Mutational analysis of an antibody Fv designed against a Methanoregula response regulator receiver protein

The target is a response regulator receiver protein from Methanoregula, possibly a single domain of it. The site spans two helices, the strand between them and nearby loops, including the C-terminal tail.

Target sequence: MIHLLYVDNNPDTCTIVAALCERIGSFTVKILNSGESALEWLQTSSADAIVSEYDMQGCMNGIMLLRELRSRGTSTPFILFTANDSRTVRKKAYRYGVFSVISKASLGKKPLHRLIRTIYWAVLYTGS

Starting Fv: VH: EVQLQESGPGLVKPSETLSLTCTVSGFSVSNYPVSWVRQPPGKGLEWLGVMYRYDVTAYNSVFKSRLTISKDNSKNQVSLKLSSVTAADTAVYYCARDDYGVYSMLYWGQGTLVTVSS VL: DIVLTQSPDSLAVSLGERATINCRASESLPLDESDFVHWFQQKPGQPPKLLIYRLSFRASGIPDRFSGSGSRTDFTLTISSLQAEDVAVYYCHQESIDSQTFGGGTKVEIK

Predicted structure:
């Protein structure tokens, strides 16, 4: 059972990811809508992997969230799942130790399948 | 300090099974992937396989039918067995561990030469 | 299976000049797999040493003269000003969850 934290301010994407996790049955998923709420939740809870959108409303984007988690010594695999996957975003994310950046360019089955495969790989790679 | 050390017999007869052990310190084999990589004399690097967390393995398709990678968490060891060896299996054998910051093989053992000869 | 083809097989470069090594994948890599392209340096009698990870990031302690770039099928390692200690064999490497591949290697020598 993989305990996933999913951070995204888009309610449609959150609904799709939650439904996919329920259908697969090997995931539990916590949905949060901001980087700030993710940091707060992680003070008393843990996840096997974290997936975050880059562009979120508020003061904290997905890379700022990643940077903060790594500065706290957290090795939990972190994946960006975003429509904003420019070279600049990718370079920043890799500098701070992201596992992967996956494009949402279209929310068809292909990006979701890549996300799930990537989560499985990320969990095999490092301990929390 | 992260360290990996390969050990095993340096000479193996053709048709027999090559068996090697990677003993690690500074980390637990239960928490990090460990790969086996070999290099025939004067030739390039060949990835053989990886032992992931949770006893999940992946193997190079060329070697898959002859290759077994296993681990012993209590001894902090990852082992390699390659069956039905020939002279083509003569190589230096390395084990290597990934690092979470780079997601690549950052730490390598010194390697051990295995010669397949009658 | 992905095959990585390096070119040239060997390269002789004068001290202080640029060395360029190419690595080509047999088929186009998806972006998340092409992000797992690395470069290793190996000197005689030593294990390989991680040089560049994730296409373009230098491993700790690697000098600024080493840089990596590329995408999809074509990847490049550049040594901007070759030093005597850079004489080695260089390997590109690609990984996915169930498979990893090394290029055939490029030997760099002083001209």
């Amino acid at each position: 059972m993989i305990h996933l934290l999913y951070v995204d301010n888009n309610p449609d994407t959150c609904t799709i990811v939650a439904a996919l996790c329920e259908r697969i049955g090997s995931f539990t998923v916590k949905i949060l809508n901001s980087g700030e709420s993710a940091l707060e939740w992680l003070q008393t809870s843990s996840a096997d992997a974290i997936v975050s959108e880059y562009d979120m409303q508020g003061c904290m984007n997905g890379i700022m969230l990643l940077r903060e988690l790594r500065s706290r010594g957290t090795s939990t695999p972190f994946i960006l799942f975003t429509a904003n996957d420019s070279r600049t975003v990718r370079k920043k994310a890799y500098r701070y130790g992201v596992f992967s950046v996956i494009s949402k360019a279209s929310l068809g089955k292909k990006p979701l399948h890549r996300l799930i495969r990537t989560i499985y790989w990320a969990v095999l790679y490092t301990g929390s | 300090e992260v360290q990996l050390q390969e050990s095993g017999p340096g000479l193996v007869k053709p048709s027999e099974t090559l068996s090697l052990t990677c003993t690690v310190s500074g980390f637990s084999v239960s928490n990090y992937p460990v790969s086996w990589v070999r290099q025939p004399p004067g030739k390039g690097l060949e990835w053989l396989g990886v032992m992931y967390r949770y006893d999940v393995t992946a193997y190079n398709s060329v070697f898959k039918s002859r290759l077994t990678i296993s681990k012993d968490n209590s001894k902090n060891q990852v082992s390699l067995k390659l069956s039905s060896v020939t002279a083509a299996d003569t190589a230096v054998y390395y084990c290597a561990r990934d690092d979470y910051g780079v997601y690549s093989m950052l730490y390598w053992g010194q390697g051990t030469l295995v010669t397949v000869s009658s | 299976d992905i095959v990585l083809t390096q070119s040239p097989d060997s390269l002789a470069v004068s001290l202080g000049e640029r060395a360029t090594i190419n690595c080509r994948a047999s088929e186009s890599l998806p972006l998340d797999e092409s992000d797992f392209v690395h470069w290793f340096q190996q000197k005689p009698g030593q294990p390989p040493k991680l040089l560049i990870y994730r296409l373009s990031f230098r491993a700790s302690g690697i000098p600024d003269r080493f840089s990596g770039s590329g995408s999809r099928t074509d990847f490049t390692l550049t040594i901007s000003s070759l030093q005597a200690e850079d004489v080695a064999v260089y390997y590109c490497h690609q990984e996915s969850i169930d498979s990893q591949t090394f290029g055939g290697g490029t030997k760099v020598e002083i001209k």

Every structure and binding effect described here is a computational prediction, not a measurement. Numbering runs sequentially along each chain and follows no antibody scheme. Binder residues carry the prefix VH or VL, and unprefixed residues belong to the target. The starting Fv is the first running best.

(1) Relative to the running best, VL I97W greatly weakens the predicted association with the target. The original CDR-L3 isoleucine rests against W121 and L124, a hydrophobic patch on the last helix. The candidate cannot be placed reliably on the target, so its contacts are unknown, but an indole may be too bulky here.

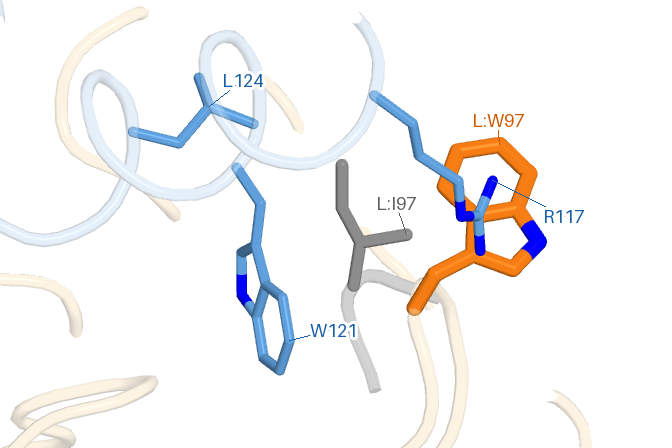
VL I97W overlaid on the earlier pose near R117, W121 and L124, with the old side chain gray, the new one orange and target residues blue. In every panel, a dashed line is a polar contact in that particular model; only those that persist from model to model count as bonds in the text.

(2) With VH P33A + VH Y54Q, predicted binding drops steeply. The CDR-H1 proline lies against Y125, whereas the CDR-H2 tyrosine only grazes V123 and L124. No dependable binding mode emerges for the candidate. Losing the contact between proline and aromatic ring is a plausible cause, although the mutations are not separated.

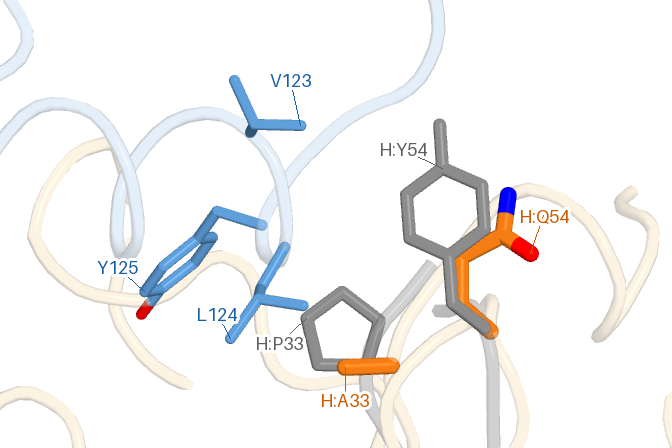
VH P33A + VH Y54Q overlaid on the earlier pose, with V123, L124 and Y125.

(3) Predicted affinity for VH R53L is severely compromised. This CDR-H2 arginine hydrogen-bonds to the backbone of V123 and T126 and lies along L124 and T126, where the helix ends. The candidate's position is unresolved. Helix ends expose carbonyl oxygens, and a leucine side chain cannot donate hydrogen bonds to them, which probably contributes to the loss.

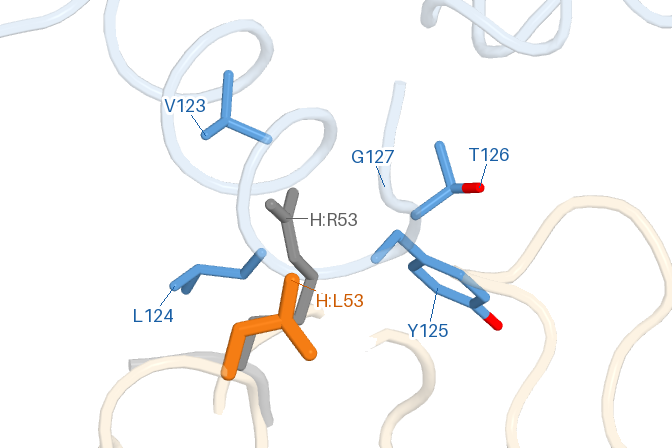
VH R53L overlaid on the earlier pose, with V123 through G127.

(4) VH Y54H + VH D98T + VL D35M weakens the modelled association. VH H54 makes no persistent contact, and VH T98 in CDR-H3 still touches Y125 but lacks the aspartate's hydrogen bond. In CDR-L1, VL M35 gives up a salt bridge to R90 and a hydrogen bond and packing with Y94, merely brushing W121. VL P30 also loses R114, and VL F57 loses R95. No single mutation can be blamed.

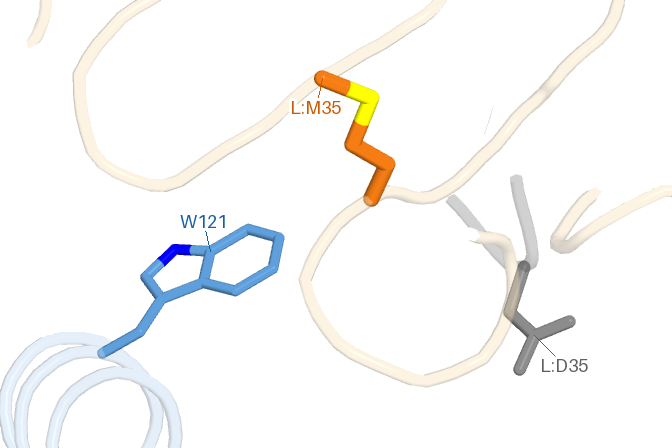
VL D35M near W121, with the old binder overlaid on the new pose.

(5) Computed binding falls sharply with VH R53H. No trustworthy complex is obtained to show what replaces the arginine's bonds to V123 and T126. Histidine can donate hydrogen bonds, but its rigid ring may present them at an unsuitable angle, suggesting that polarity alone is insufficient.

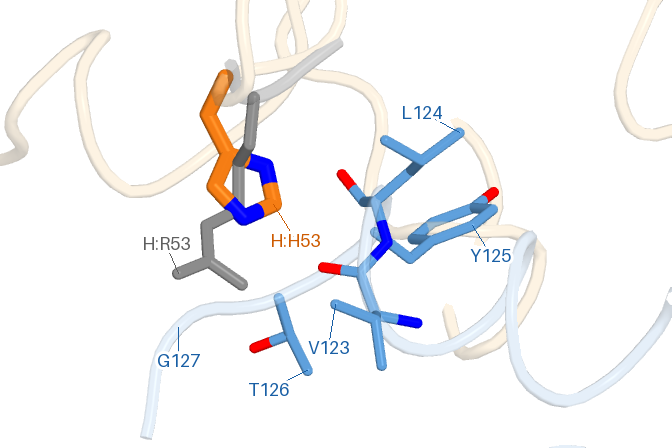
VH R53H overlaid on the earlier pose, with V123 through G127.

(6) Expected affinity for VH Y52M + VL R54Y is heavily compromised. VH Y52 in CDR-H2 hydrogen-bonds to W121 and packs against it and L124, while VL R54 in CDR-L2 contacts Y94 and bonds to the F99 backbone. The candidate has no reliable placement, and losing either set of interactions could be responsible. The starting Fv remains the running best.

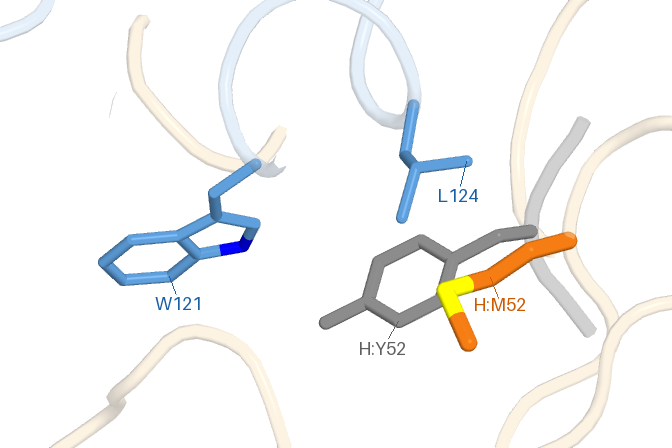
VH Y52M overlaid on the earlier pose, with W121 and L124.

(7) Relative to the running best, VH G101K strengthens the predicted association. Neither glycine nor lysine at this CDR-H3 position keeps contact with the target, although the adjacent VH Y100 now reaches T126. Direct contacts do not explain the gain; replacing a flexible glycine may bias the loop's shape. The mutation is carried forward.

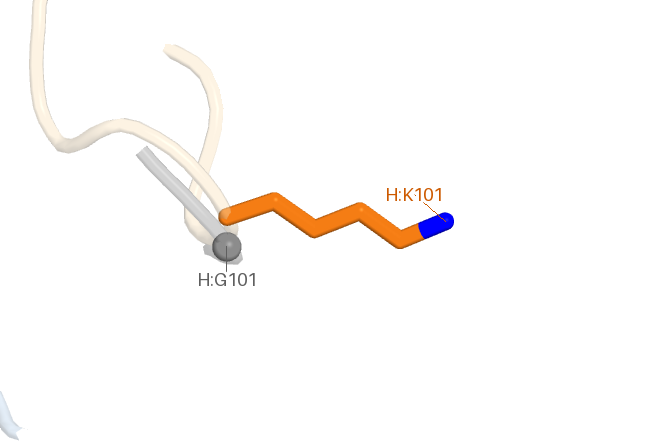
VH G101K, with no target residue near enough to be drawn.

(8) With VH D98G + VL D35Q, predicted binding goes up. VH G98 loses the hydrogen bond and most of the contact with Y125. VL Q35 stays against Y94 but no longer bonds to it or to R90, and the VL L31 backbone also releases R90. Against these losses, the VH S104 backbone gains a hydrogen bond to Y125. Glycine may let CDR-H3 settle around that tyrosine, but neither mutation is tested alone. Both are carried forward.

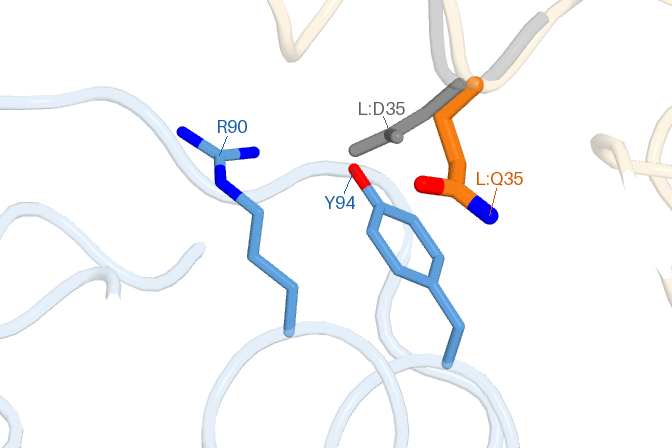
VL D35Q with R90 and Y94.

(9) Modelled affinity for VL Q35D + VL F36R + VL S96D is improved. The restored VL D35 recovers its salt bridge to R90 and hydrogen bond to Y94. VL R36 in CDR-L1 preserves the phenylalanine's packing against F99 and W121 and adds a hydrogen bond to the F99 backbone. In CDR-L3, VL D96 forms a salt bridge with R117, which the serine scarcely reaches. Elsewhere, VH N31 gains contact with G127, VH Y52 with Y125, and the VH R53 backbone with that of L124. VL E95 loses its hydrogen bond to Y125, and VL I97 leaves Y120 and L124. Better polar complementarity may underlie the gain, which belongs to the set as a whole. All three mutations are carried forward.

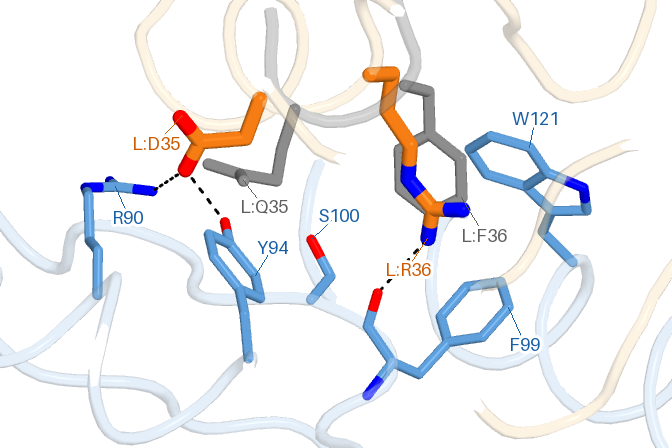
VL Q35D + VL F36R with R90, Y94, F99, S100 and W121.

(10) VH R53N + VL L31E + VL E33G does not appreciably alter the computed association. VH N53 hydrogen-bonds to the backbone of L124 and Y125 instead of V123 and T126, suggesting that a compact amide can also serve the helix end in this background. Neighboring contacts with the tail rearrange. In CDR-L1, VL E31 lies against R90 as the leucine does, while VL G33 forfeits a salt bridge to R114. Gains and losses may cancel, and the running best is retained.

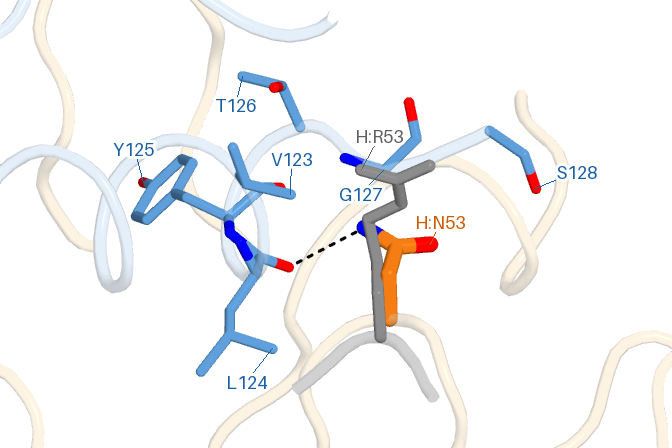
VH R53N with V123 through S128.

(11) With VL D32E + VL F57N + VL I97M, predicted binding stays about level. VL E32 in CDR-L1 keeps the salt bridge to R114 and packs against that residue instead of I102. VL N57 in CDR-L2 exchanges packing across K91, Y94 and R95 for a hydrogen bond to the K91 backbone. VL M97 retains W121 and adds R117, so a flexible hydrophobic chain appears to fit there. None is carried forward.

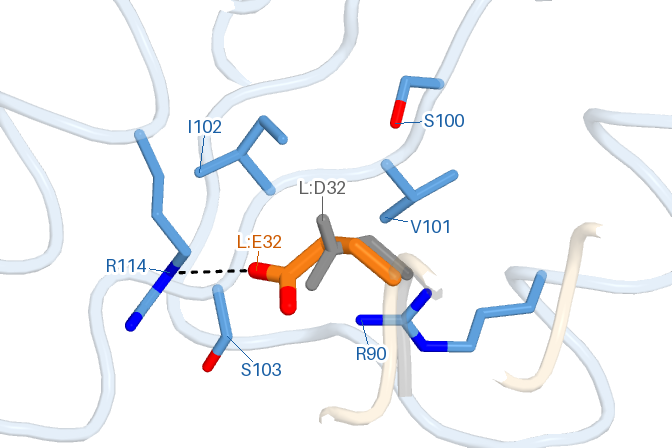
VL D32E with R90, S100 through S103, and R114.

(12) Expected affinity for VH V56F is essentially unaltered. Valine and phenylalanine at this CDR-H2 position both rest on L124. The larger ring finds no additional partner, which may explain the lack of benefit, and valine is kept.

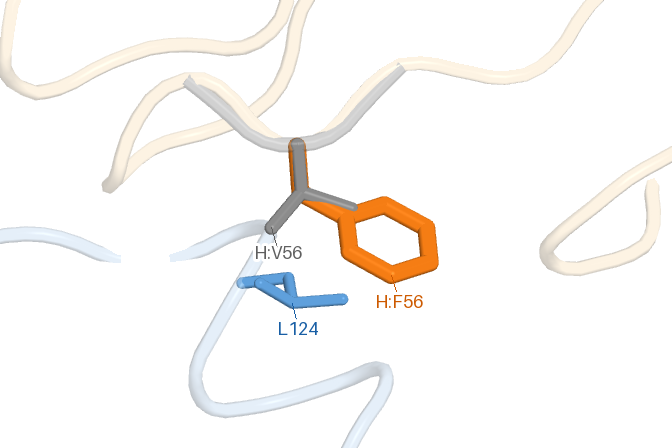
VH V56F with L124.

(13) Relative to the running best, VL L31S leaves the modelled association about the same. Leucine lies against R90, whereas serine only skims D85 and R90. The leucine's packing therefore seems to contribute little. The mutation is not adopted.

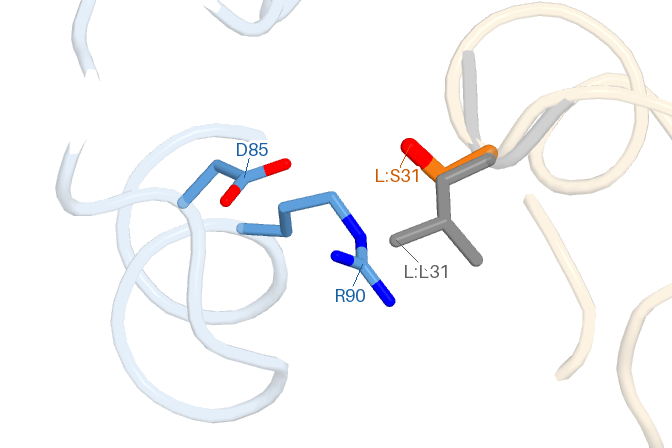
VL L31S with D85 and R90.

(14) With VH Y32W + VH Y54I + VL R36M, computed binding goes down. VH W32 in CDR-H1 remains as marginal to Y125 as the tyrosine, and VH I54 firms up a glancing contact with L124. VL M36 contacts S100 and W121 but loses the packing and backbone hydrogen bond at F99. VH N31 also releases G127, and the VH D99 backbone releases Y125. The lost hydrogen bonds are a plausible cause, although no mutation is isolated. The candidate is set aside.

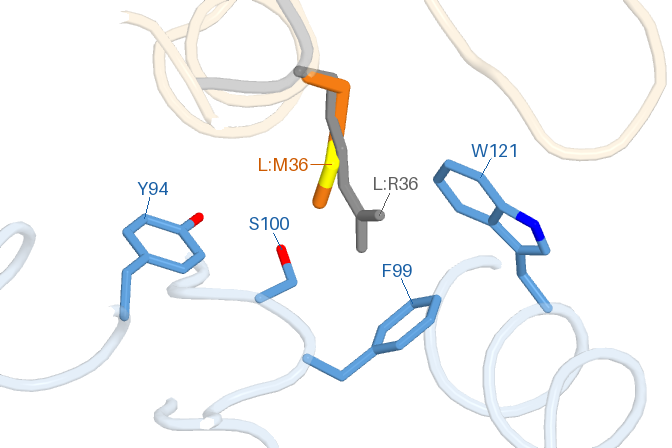
VL R36M with Y94, F99, S100 and W121.

The best design overall is candidate 9, which is predicted to bind far better than the starting Fv. It carries VH D98G + VH G101K + VL F36R + VL S96D, with VL D35 back to its original identity.

Final Fv: VH: EVQLQESGPGLVKPSETLSLTCTVSGFSVSNYPVSWVRQPPGKGLEWLGVMYRYDVTAYNSVFKSRLTISKDNSKNQVSLKLSSVTAADTAVYYCARGDYKVYSMLYWGQGTLVTVSS VL: DIVLTQSPDSLAVSLGERATINCRASESLPLDESDRVHWFQQKPGQPPKLLIYRLSFRASGIPDRFSGSGSRTDFTLTISSLQAEDVAVYYCHQEDIDSQTFGGGTKVEIK

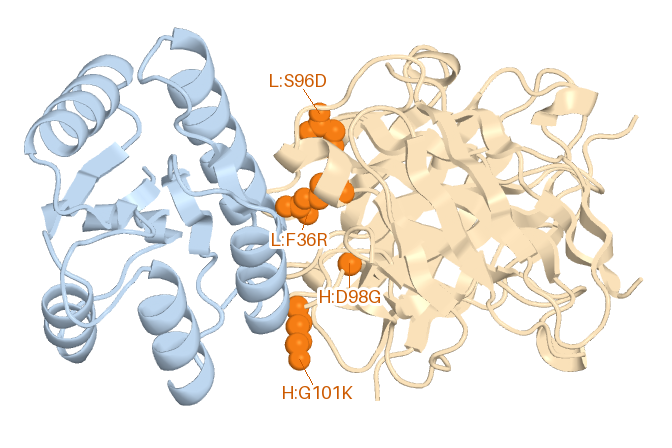
The final complex, with the target pale blue, the binder pale orange and side chains that differ from the start as orange spheres.

The predictions favor a binder that covers W121, L124 and Y125 with close-fitting aromatic and aliphatic groups, here VH P33, VH Y52, VH V56, VH Y100, VH Y103 and VL I97. Around this patch, they favor hydrogen-bond donors facing exposed target backbone: arginine, or possibly asparagine, at VH 53 for the helix end, and arginine at VL 36 and VL 54 for F99. Acidic side chains complement the target's arginines, with VL D35 facing R90, VL D32 and VL E33 facing R114, and VL D96 and VL D98 facing R117, although not every salt bridge appears essential. In CDR-H3, lysine is preferred to glycine at VH 101, and glycine at VH 98 accompanies a backbone bond to Y125.

The predictions argue against tryptophan at VL 97 and leucine or histidine at VH 53. Less certainly, because the evidence comes from combined mutations, they disfavor VH P33A, VH Y52M, VL R54Y and methionine at VL 35 or VL 36. A larger hydrophobic residue at VH 56 or a small polar one at VL 31 appears tolerated but brings no predicted gain.